The target is Kelch domain containing 3, a protein whose Kelch repeats fold into a β-propeller. The sequence used, which may cover only one domain, is: MLRWTVHLEGGPRRVNHAAVAVGHRVYSFGGYCSGEDYETLRQIDVHVFNAVSLRWTKLPPMRSSGQAGEVPYMRYGHSAVLIDDTVYLWGGRNDTEGACNVLYGFDINTHKWFTPKVSGTVPGARDGHSACVLGKNMYVFGGYEQLADCFSNDIHKLDTSSMTWTLISAKGTPARWRDFHSATMLGNRMYVFGGRADRFGPFHSNNEIYCNRIRIFDTRAEAWLECPPTPLLPEGRRSHSAFGYNGELYIFGGYNARLNRHFHDLWKFNPVSFSWKKIEPKGKGPCPRRRQCCCIVGDKIVLFGGTSPSPEEGLGDEFDLMDHSDLHILDFSPSLKTLCKLAVIQYNLDQTCLPHDIRWELTAMTTNSNISRPIASSHG

The starting design is a helical minibinder of 65 residues: MSIEQFLKEFADKNIRKPAQLNRKMMAILLPEFKEFLREKGAPEYAELSDKTLRKMIRKMHHIMQ

Modelled complex:
Amino acid sequence: MLRWTVHLEGGPRRVNHAAVAVGHRVYSFGGYCSGEDYETLRQIDVHVFNAVSLRWTKLPPMRSSGQAGEVPYMRYGHSAVLIDDTVYLWGGRNDTEGACNVLYGFDINTHKWFTPKVSGTVPGARDGHSACVLGKNMYVFGGYEQLADCFSNDIHKLDTSSMTWTLISAKGTPARWRDFHSATMLGNRMYVFGGRADRFGPFHSNNEIYCNRIRIFDTRAEAWLECPPTPLLPEGRRSHSAFGYNGELYIFGGYNARLNRHFHDLWKFNPVSFSWKKIEPKGKGPCPRRRQCCCIVGDKIVLFGGTSPSPEEGLGDEFDLMDHSDLHILDFSPSLKTLCKLAVIQYNLDQTCLPHDIRWELTAMTTNSNISRPIASSHG
Amino acid sequence: MSIEQFLKEFADKNIRKPAQLNRKMMAILLPEFKEFLREKGAPEYAELSDKTLRKMIRKMHHIMQ
Repeated sequence: MLRWTVHLEGGPRRVNHAAVAVGHRVYSFGGYCSGEDYETLRQIDVHVFNAVSLRWTKLPPMRSSGQAGEVPYMRYGHSAVLIDDTVYLWGGRNDTEGACNVLYGFDINTHKWFTPKVSGTVPGARDGHSACVLGKNMYVFGGYEQLADCFSNDIHKLDTSSMTWTLISAKGTPARWRDFHSATMLGNRMYVFGGRADRFGPFHSNNEIYCNRIRIFDTRAEAWLECPPTPLLPEGRRSHSAFGYNGELYIFGGYNARLNRHFHDLWKFNPVSFSWKKIEPKGKGPCPRRRQCCCIVGDKIVLFGGTSPSPEEGLGDEFDLMDHSDLHILDFSPSLKTLCKLAVIQYNLDQTCLPHDIRWELTAMTTNSNISRPIASSHG
Repeated sequence: MSIEQFLKEFADKNIRKPAQLNRKMMAILLPEFKEFLREKGAPEYAELSDKTLRKMIRKMHHIMQ
């Protein structure tokens, strides 16, 4: 039975970071945190969550003897994907240098950055694009292009066997230009949901819209597919999380500025029936939020970070956003052991007679990490 | 009216679209926000340090994301 199981504080306090899962580890790359200094360029930070110990660690900065920009600067709205033993980080921007289109590699065995030599049609510098993987290929869709100053709906493919970028000449009716959407590879098909767009074209204006229909790009045909109508749809949103599990697409949270609403709902899309279903997991899930990240680890989803309106004497305000350092785990297949551990915690049952390994696990499930200190808030 | 409310009104007129925030754009937005504050009768907010005002503009830009 699907359940929220773990909620811990004290991880990296970040929004629009990107993450990948490697075995039982989640690597988190960069992002933004309100109030930090982004006028000084510094190396992108890397944090690692161990899903067994439930602990975050911060990797030390890479020592470099060279001058080249082999290490990316801190940034947000970038993407990261794992192919073989390399995390490929692409795009994103910061508030000083703007958007980037340099491809970076991070070796998960050595924790060293490098810059692959790329060829072909490199996508223009952008943020808020999506990236997903099929085989050795990274597919980049959409985003907001800095130089063109508009939303994109193009698709680029990076073949990591040759380090060659290709602009795909897609058939069919393309998805609308957008940013902060999601794209999830299920089989050979890329499923696009949500994002921010404009009613009248690729240029952002006062006519902002939020897409809520699924769009499908078939990577074998290199074509956008025609999609049947769907009677039940989630509200349109951007900066939500998305993941594939057991052949279905899931989305969590996000934000709709027209409604001025942060979401905390979980929706499932079944590609076979072409239908949505709202899911009500057991346990206490994340509060309404946007710009968080998630990764699949086995039968669990690790969701962390993002931002929400801060309470202000009982009222939230859009300008009073609170950036999260917390982490939630959604378990698709909680074991009896897991359910028993949750019961011990919930009812504060006596632990002294439990085996040592069980007591250690219970301590891990209830002890915060120390990467980020709690945000200083009003003490009212 | 709070400085946050002034900044929201300013942003609704000037940074509503997903404008690219970088060194050049901040150099444009900062003096424009100061002038907006003066025109709205809140010159005391325009006298805050440039660093403080840049942090606030950056925060608003991220809210728009």

The site consists mostly of target loops, with acidic residues (E39, D95, E97), aromatic rings (Y32, Y76, Y144) and a group of arginines (R238, R290, R291) that hydrogen-bond to the backbone at the binder's C-terminal end. All structures and effects described here come from computation, with nothing measured by experiment. Each variant is made by editing the parent sequence, meaning the best binder so far, and is compared with it.

Q: Does H62T with Q65W weaken the interaction between the binder and the target?

A: Yes, it is predicted to weaken it greatly. In the parent, binder H62 rests against target Y32 and Y76 and hydrogen-bonds to D95 and R291, while the backbone of binder Q65 bonds to target R238. Threonine is probably too short to replace the ring, and tryptophan may crowd the terminus. The variant cannot be placed reliably, and neither edit is kept.

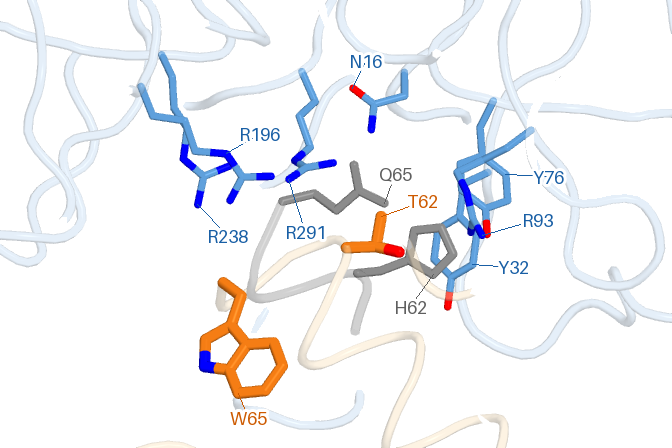
Binder edits H62T and Q65W, with old side chains in gray, new ones in orange, and target residues including Y32, Y76, R238 and R291 in blue. Each close-up shows one of several predicted models, with close polar atoms joined by dashes; the description keeps to bonds found in a majority of the models.

Q: Does L21W with N22G weaken binding?

A: Yes, predicted binding falls sharply. In this binder loop, L21 lies against target D95, and N22 skims the target's D95–G98 stretch. A bulky ring beside a flexible glycine may unsettle the loop, although no dependable bound structure emerges to check this. The parent stays.

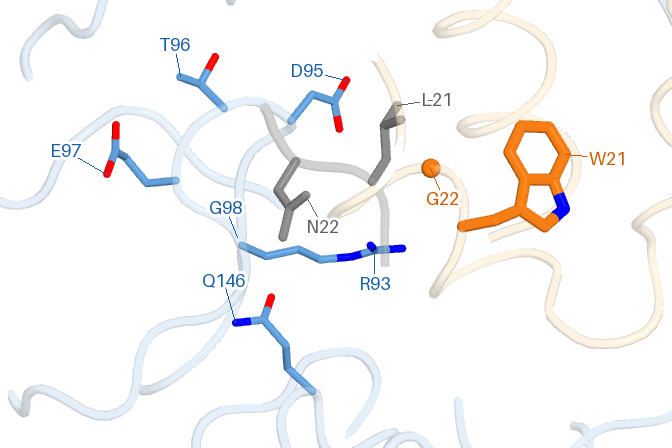
L21W and N22G, overlaid on the parent's pose, with target R93, D95, T96 and E97.

Q: Can the variant with L7W and K17S out-bind the parent sequence?

A: No, it is predicted to fall short. Binder L7, in helix 1, only grazes target F319, while binder K17, in helix 2, leans on target H204. Serine may be too small to keep that contact, or tryptophan may fit poorly. The variant's placement is uncertain, and both edits are dropped.

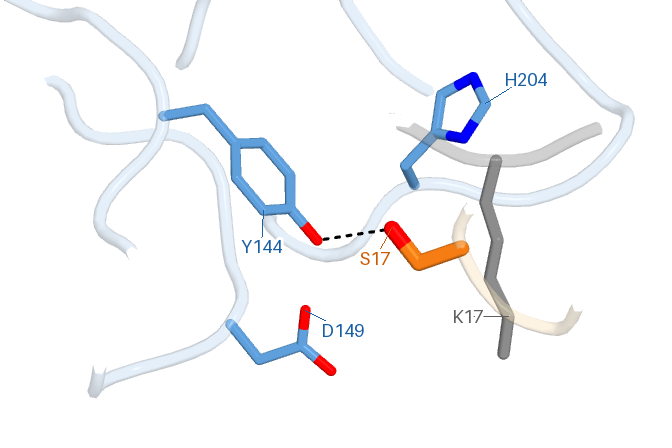
K17S with target Y144, D149 and H204.

Q: Hey, A19M with M60R: good idea or bad idea for binding?

A: Good idea; predicted affinity rises. In helix 5, binder M60 sits against target F319, whereas R60 forms a salt bridge with target E318. In helix 2, binder A19 brushes target R93, and M19 finds no lasting partner. Elsewhere, binder R16 gains a salt bridge to target D149, and binder E4 leaves target F319. The new charge pairs plausibly help, though the edits' contributions cannot be separated. Both enter the parent sequence.

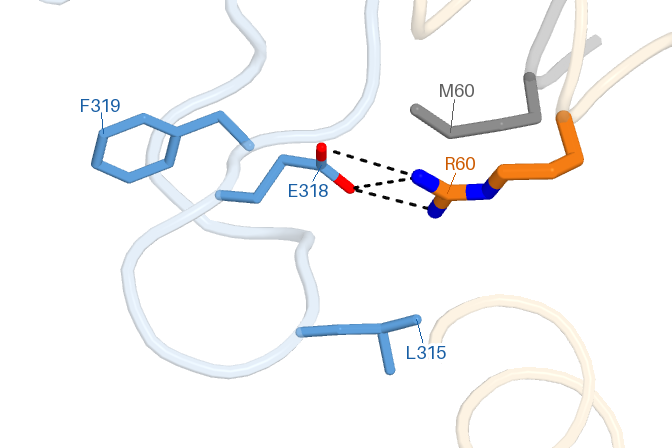
M60R with target L315, E318 and F319.

Q: After E4R and K55P, does the binder attach to the target better than before?

A: No, it is expected to attach less well. Binder E4, in helix 1, touches target L315, while R4 makes only glancing contacts. Binder K55, in helix 5, meets target G35, but P55 has no stable contact. Binder Q20 also loses its packing against target Y144, and binder L21 its backbone bond to target R93. Proline lacks the amide hydrogen a helix relies on, so it may distort helix 5. The parent is unchanged.

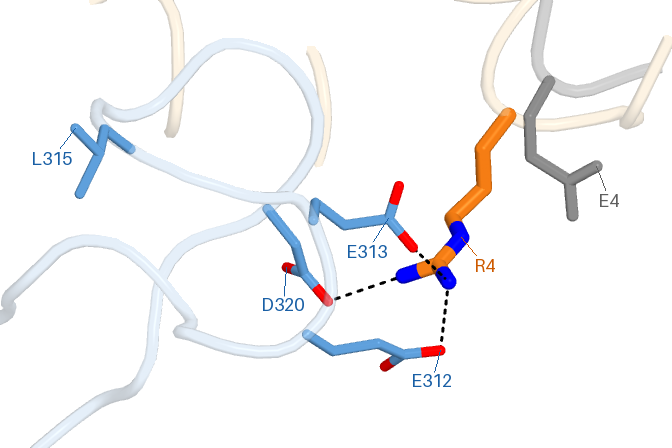
E4R with target E312, E313, L315 and D320.

Q: Does N22R with R60Y weaken the interaction between the binder and the target?

A: Yes, the modelled interaction is much weaker. Tyrosine cannot reproduce the salt bridge from binder R60 to target E318. Arginine at binder position 22 might seem suited to nearby target D95 and E97, but it may be too large for the loop. With no reliable pose, these explanations are tentative. Neither edit is carried forward.

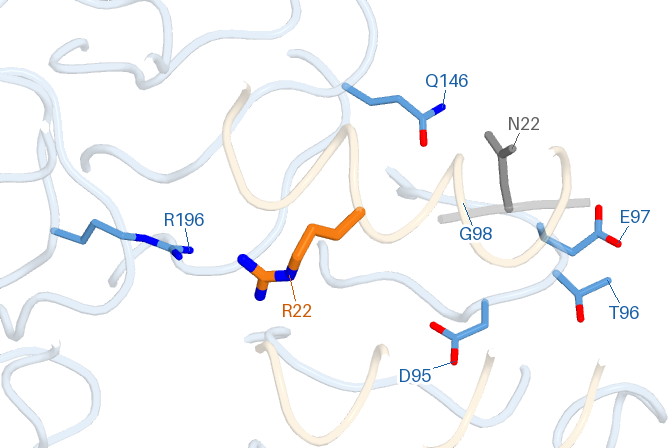
N22R, overlaid on the parent's pose, with target D95, T96, E97 and Q146.

Q: Does Q5E with Q20K weaken binding?

A: Yes, by a wide predicted margin. Binder Q5, in helix 1, hardly reaches target L315. Binder Q20, in helix 2, hydrogen-bonds to target R93 and nestles against R93, Y144 and Q146. Lysine would put a positive charge beside that arginine, which may explain why the variant finds no convincing placement. The parent stands.

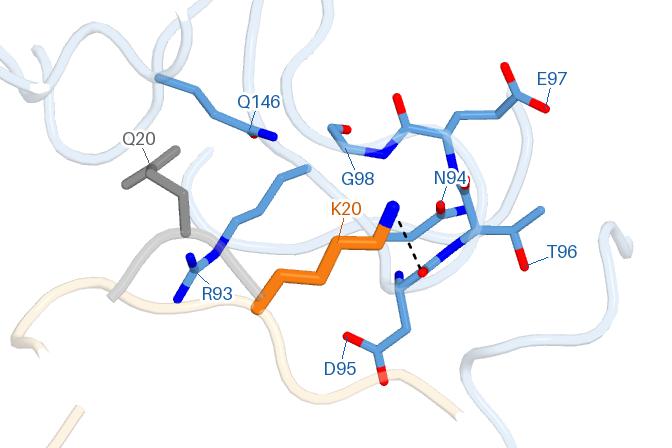
Q20K with target R93, D95 and Q146.

Q: Can the variant with Q20N and L21R out-bind the parent sequence?

A: No, its computed binding is weaker. Binder Q20 and L21 both hydrogen-bond to target R93, the latter through its backbone, but neither N20 nor R21 holds a steady contact. The binder shifts: its M64 gains a backbone bond to target R238, while its P18 leaves target F151 and its H62 loses the bond to target D95. A shorter amide and an added positive charge may both suit the R93 region poorly. The edits are discarded.

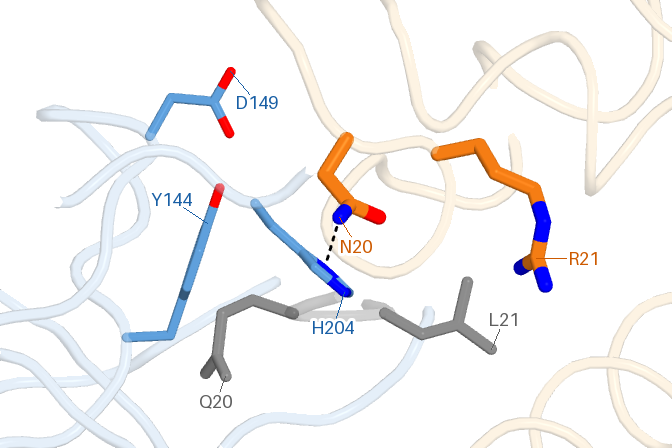
Q20N and L21R, with the parent overlaid on the new pose, alongside target Y144, D149 and H204.

Q: P18D with R23Y: good idea or bad idea for binding?

A: Bad idea; predicted binding drops steeply. Binder P18, in helix 2, lies against target Y144, F151, R196 and H204, a largely aromatic patch where burying aspartate could be costly. Binder R23, in helix 3, pairs backbone to backbone with target T96 and forms a salt bridge with E97, which tyrosine cannot do. The variant has no trustworthy pose, and the parent remains.

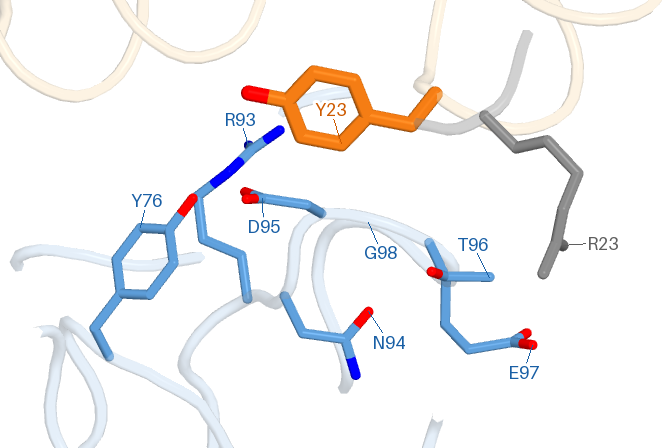
R23Y with target D95, T96 and E97.

Q: Could you say whether, after P18F and K24V, the binder attaches better than before?

A: Yes, it is predicted to attach far better. Binder F18 gives up proline's contacts with the aromatic patch and makes no steady ones itself. Binder position 24, in helix 3, has none before or after. The gains lie elsewhere: the backbone of binder D12 bonds to target N206, and binder I15 settles against target H204 and N206, although binder Q20 leaves target Q146. The two hydrophobic residues may alter the binder's own packing, but their contacts do not explain the gain. Both join the parent sequence.

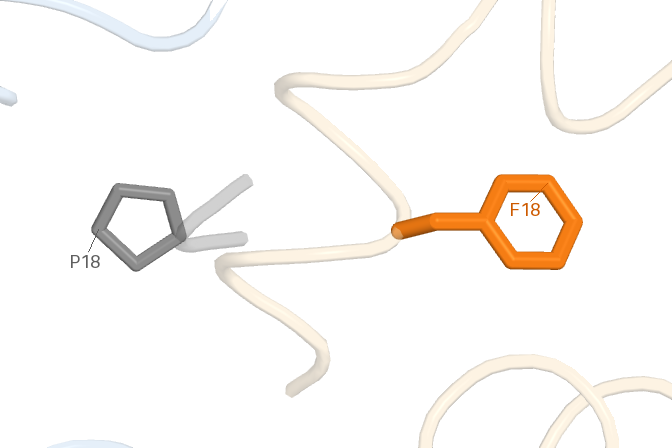
P18F, with the earlier binder overlaid on the new pose and no target residue near enough to draw.

Q: Does Q20G with N22M weaken the interaction between the binder and the target?

A: Yes, severely, according to the prediction. Binder Q20 now lies against target Y144 and hydrogen-bonds to D149, with its backbone bonded to R93. Glycine removes that side chain and may loosen helix 2, while methionine replaces a small polar loop residue with a longer, greasy one. No clear bound arrangement emerges, and the parent is retained.

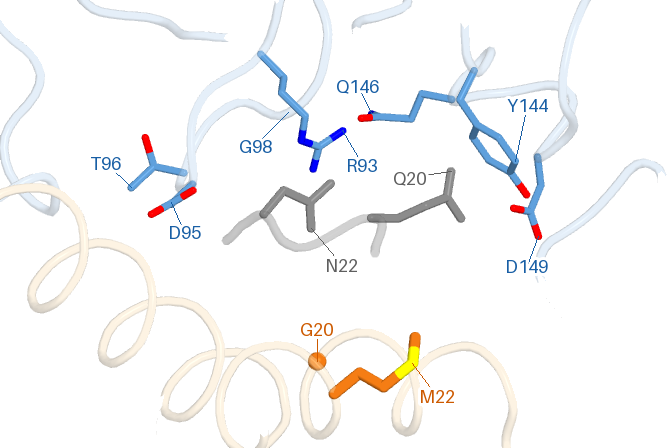
Q20G and N22M, overlaid on the parent's pose, with target R93, D95, Y144 and D149.

Q: Does R16K with Q20Y weaken binding?

A: Yes, a large loss is predicted. In helix 2, binder K16 keeps the salt bridge to target D149 and the contact with H204, but not arginine's contact with F203. Binder Y20 still meets target R93 and Y144, yet loses the hydrogen bond to D149. Binder D12, I15 and M64 also lose their links to target N206, H204 and R196, respectively. Preserving charge seems insufficient when the surrounding fit changes. Neither edit is kept.

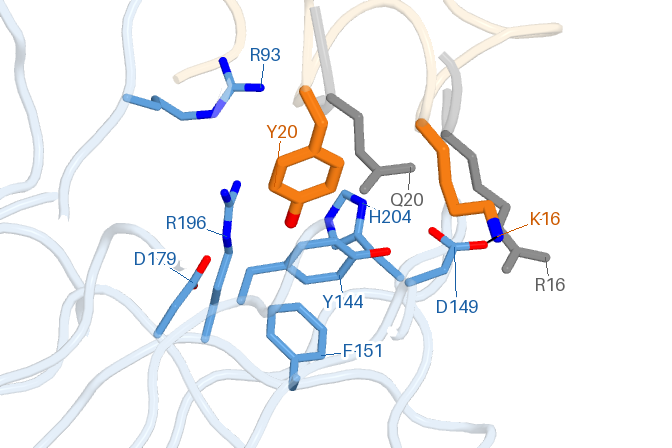
R16K and Q20Y with target R93, Y144, D149 and H204.

Q: Can the variant with R16K and N22E out-bind the parent sequence?

A: No, it is predicted to fall far short. Lysine lacks the flat guanidinium group that may help binder R16 fit among target D149, F203 and H204. Glutamate at binder position 22 could be repelled by target D95 and E97. The pose is too uncertain to confirm either idea, and the parent stays.

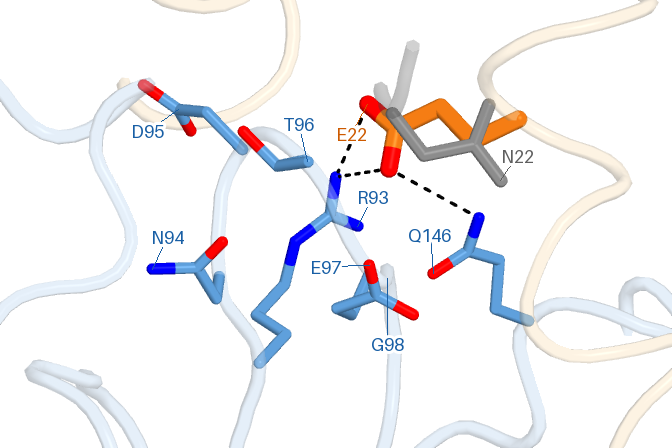
N22E with target R93, D95, E97 and Q146.

The best design overall carries A19M, M60R, P18F and K24V and is predicted to bind far better than the start, with a confidently modelled interface. Its sequence is: MSIEQFLKEFADKNIRKFMQLNRVMMAILLPEFKEFLREKGAPEYAELSDKTLRKMIRKRHHIMQ

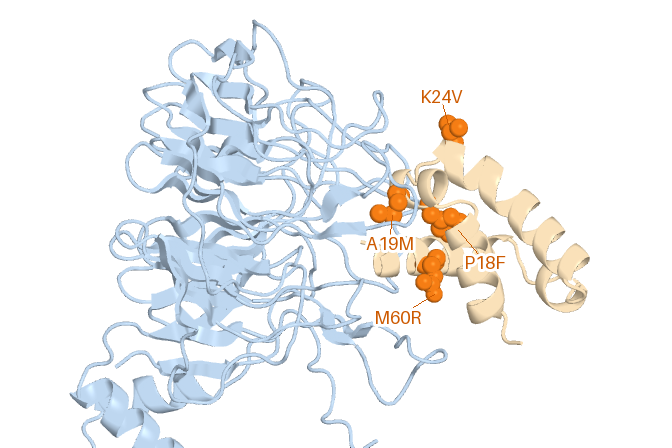
The final complex, with the target in pale blue, the binder in pale orange, and the side chains changed by P18F, A19M, K24V and M60R as orange spheres.

For this target, the predictions favor positive binder side chains facing the acidic loops: R16 at target D149, R23 at E97, R54 at E39, R58 at E39 and D95, K59 at D320, and R60 at E318. They also favor a hydrogen-bonding ring at binder position 62, against target Y32 and Y76, and a C-terminal backbone free to meet target R196, R238, R290 and R291. Hydrophobic binder residues I15 and M19 cover target H204, while binder Q20 and L21 hold the region around target R93. Hydrophobic residues at binder positions 18 and 24 are favored as a pair, despite making no steady target contact.

Because edits come in pairs, advice on single positions is an inference. Still, every variant that replaces binder Q20 or N22 fares worse, so the predictions favor keeping both neutral amides as they are. They also argue against proline within helix 5, aspartate at binder position 18, and exchanging the binder's salt-bridging arginines for tyrosine.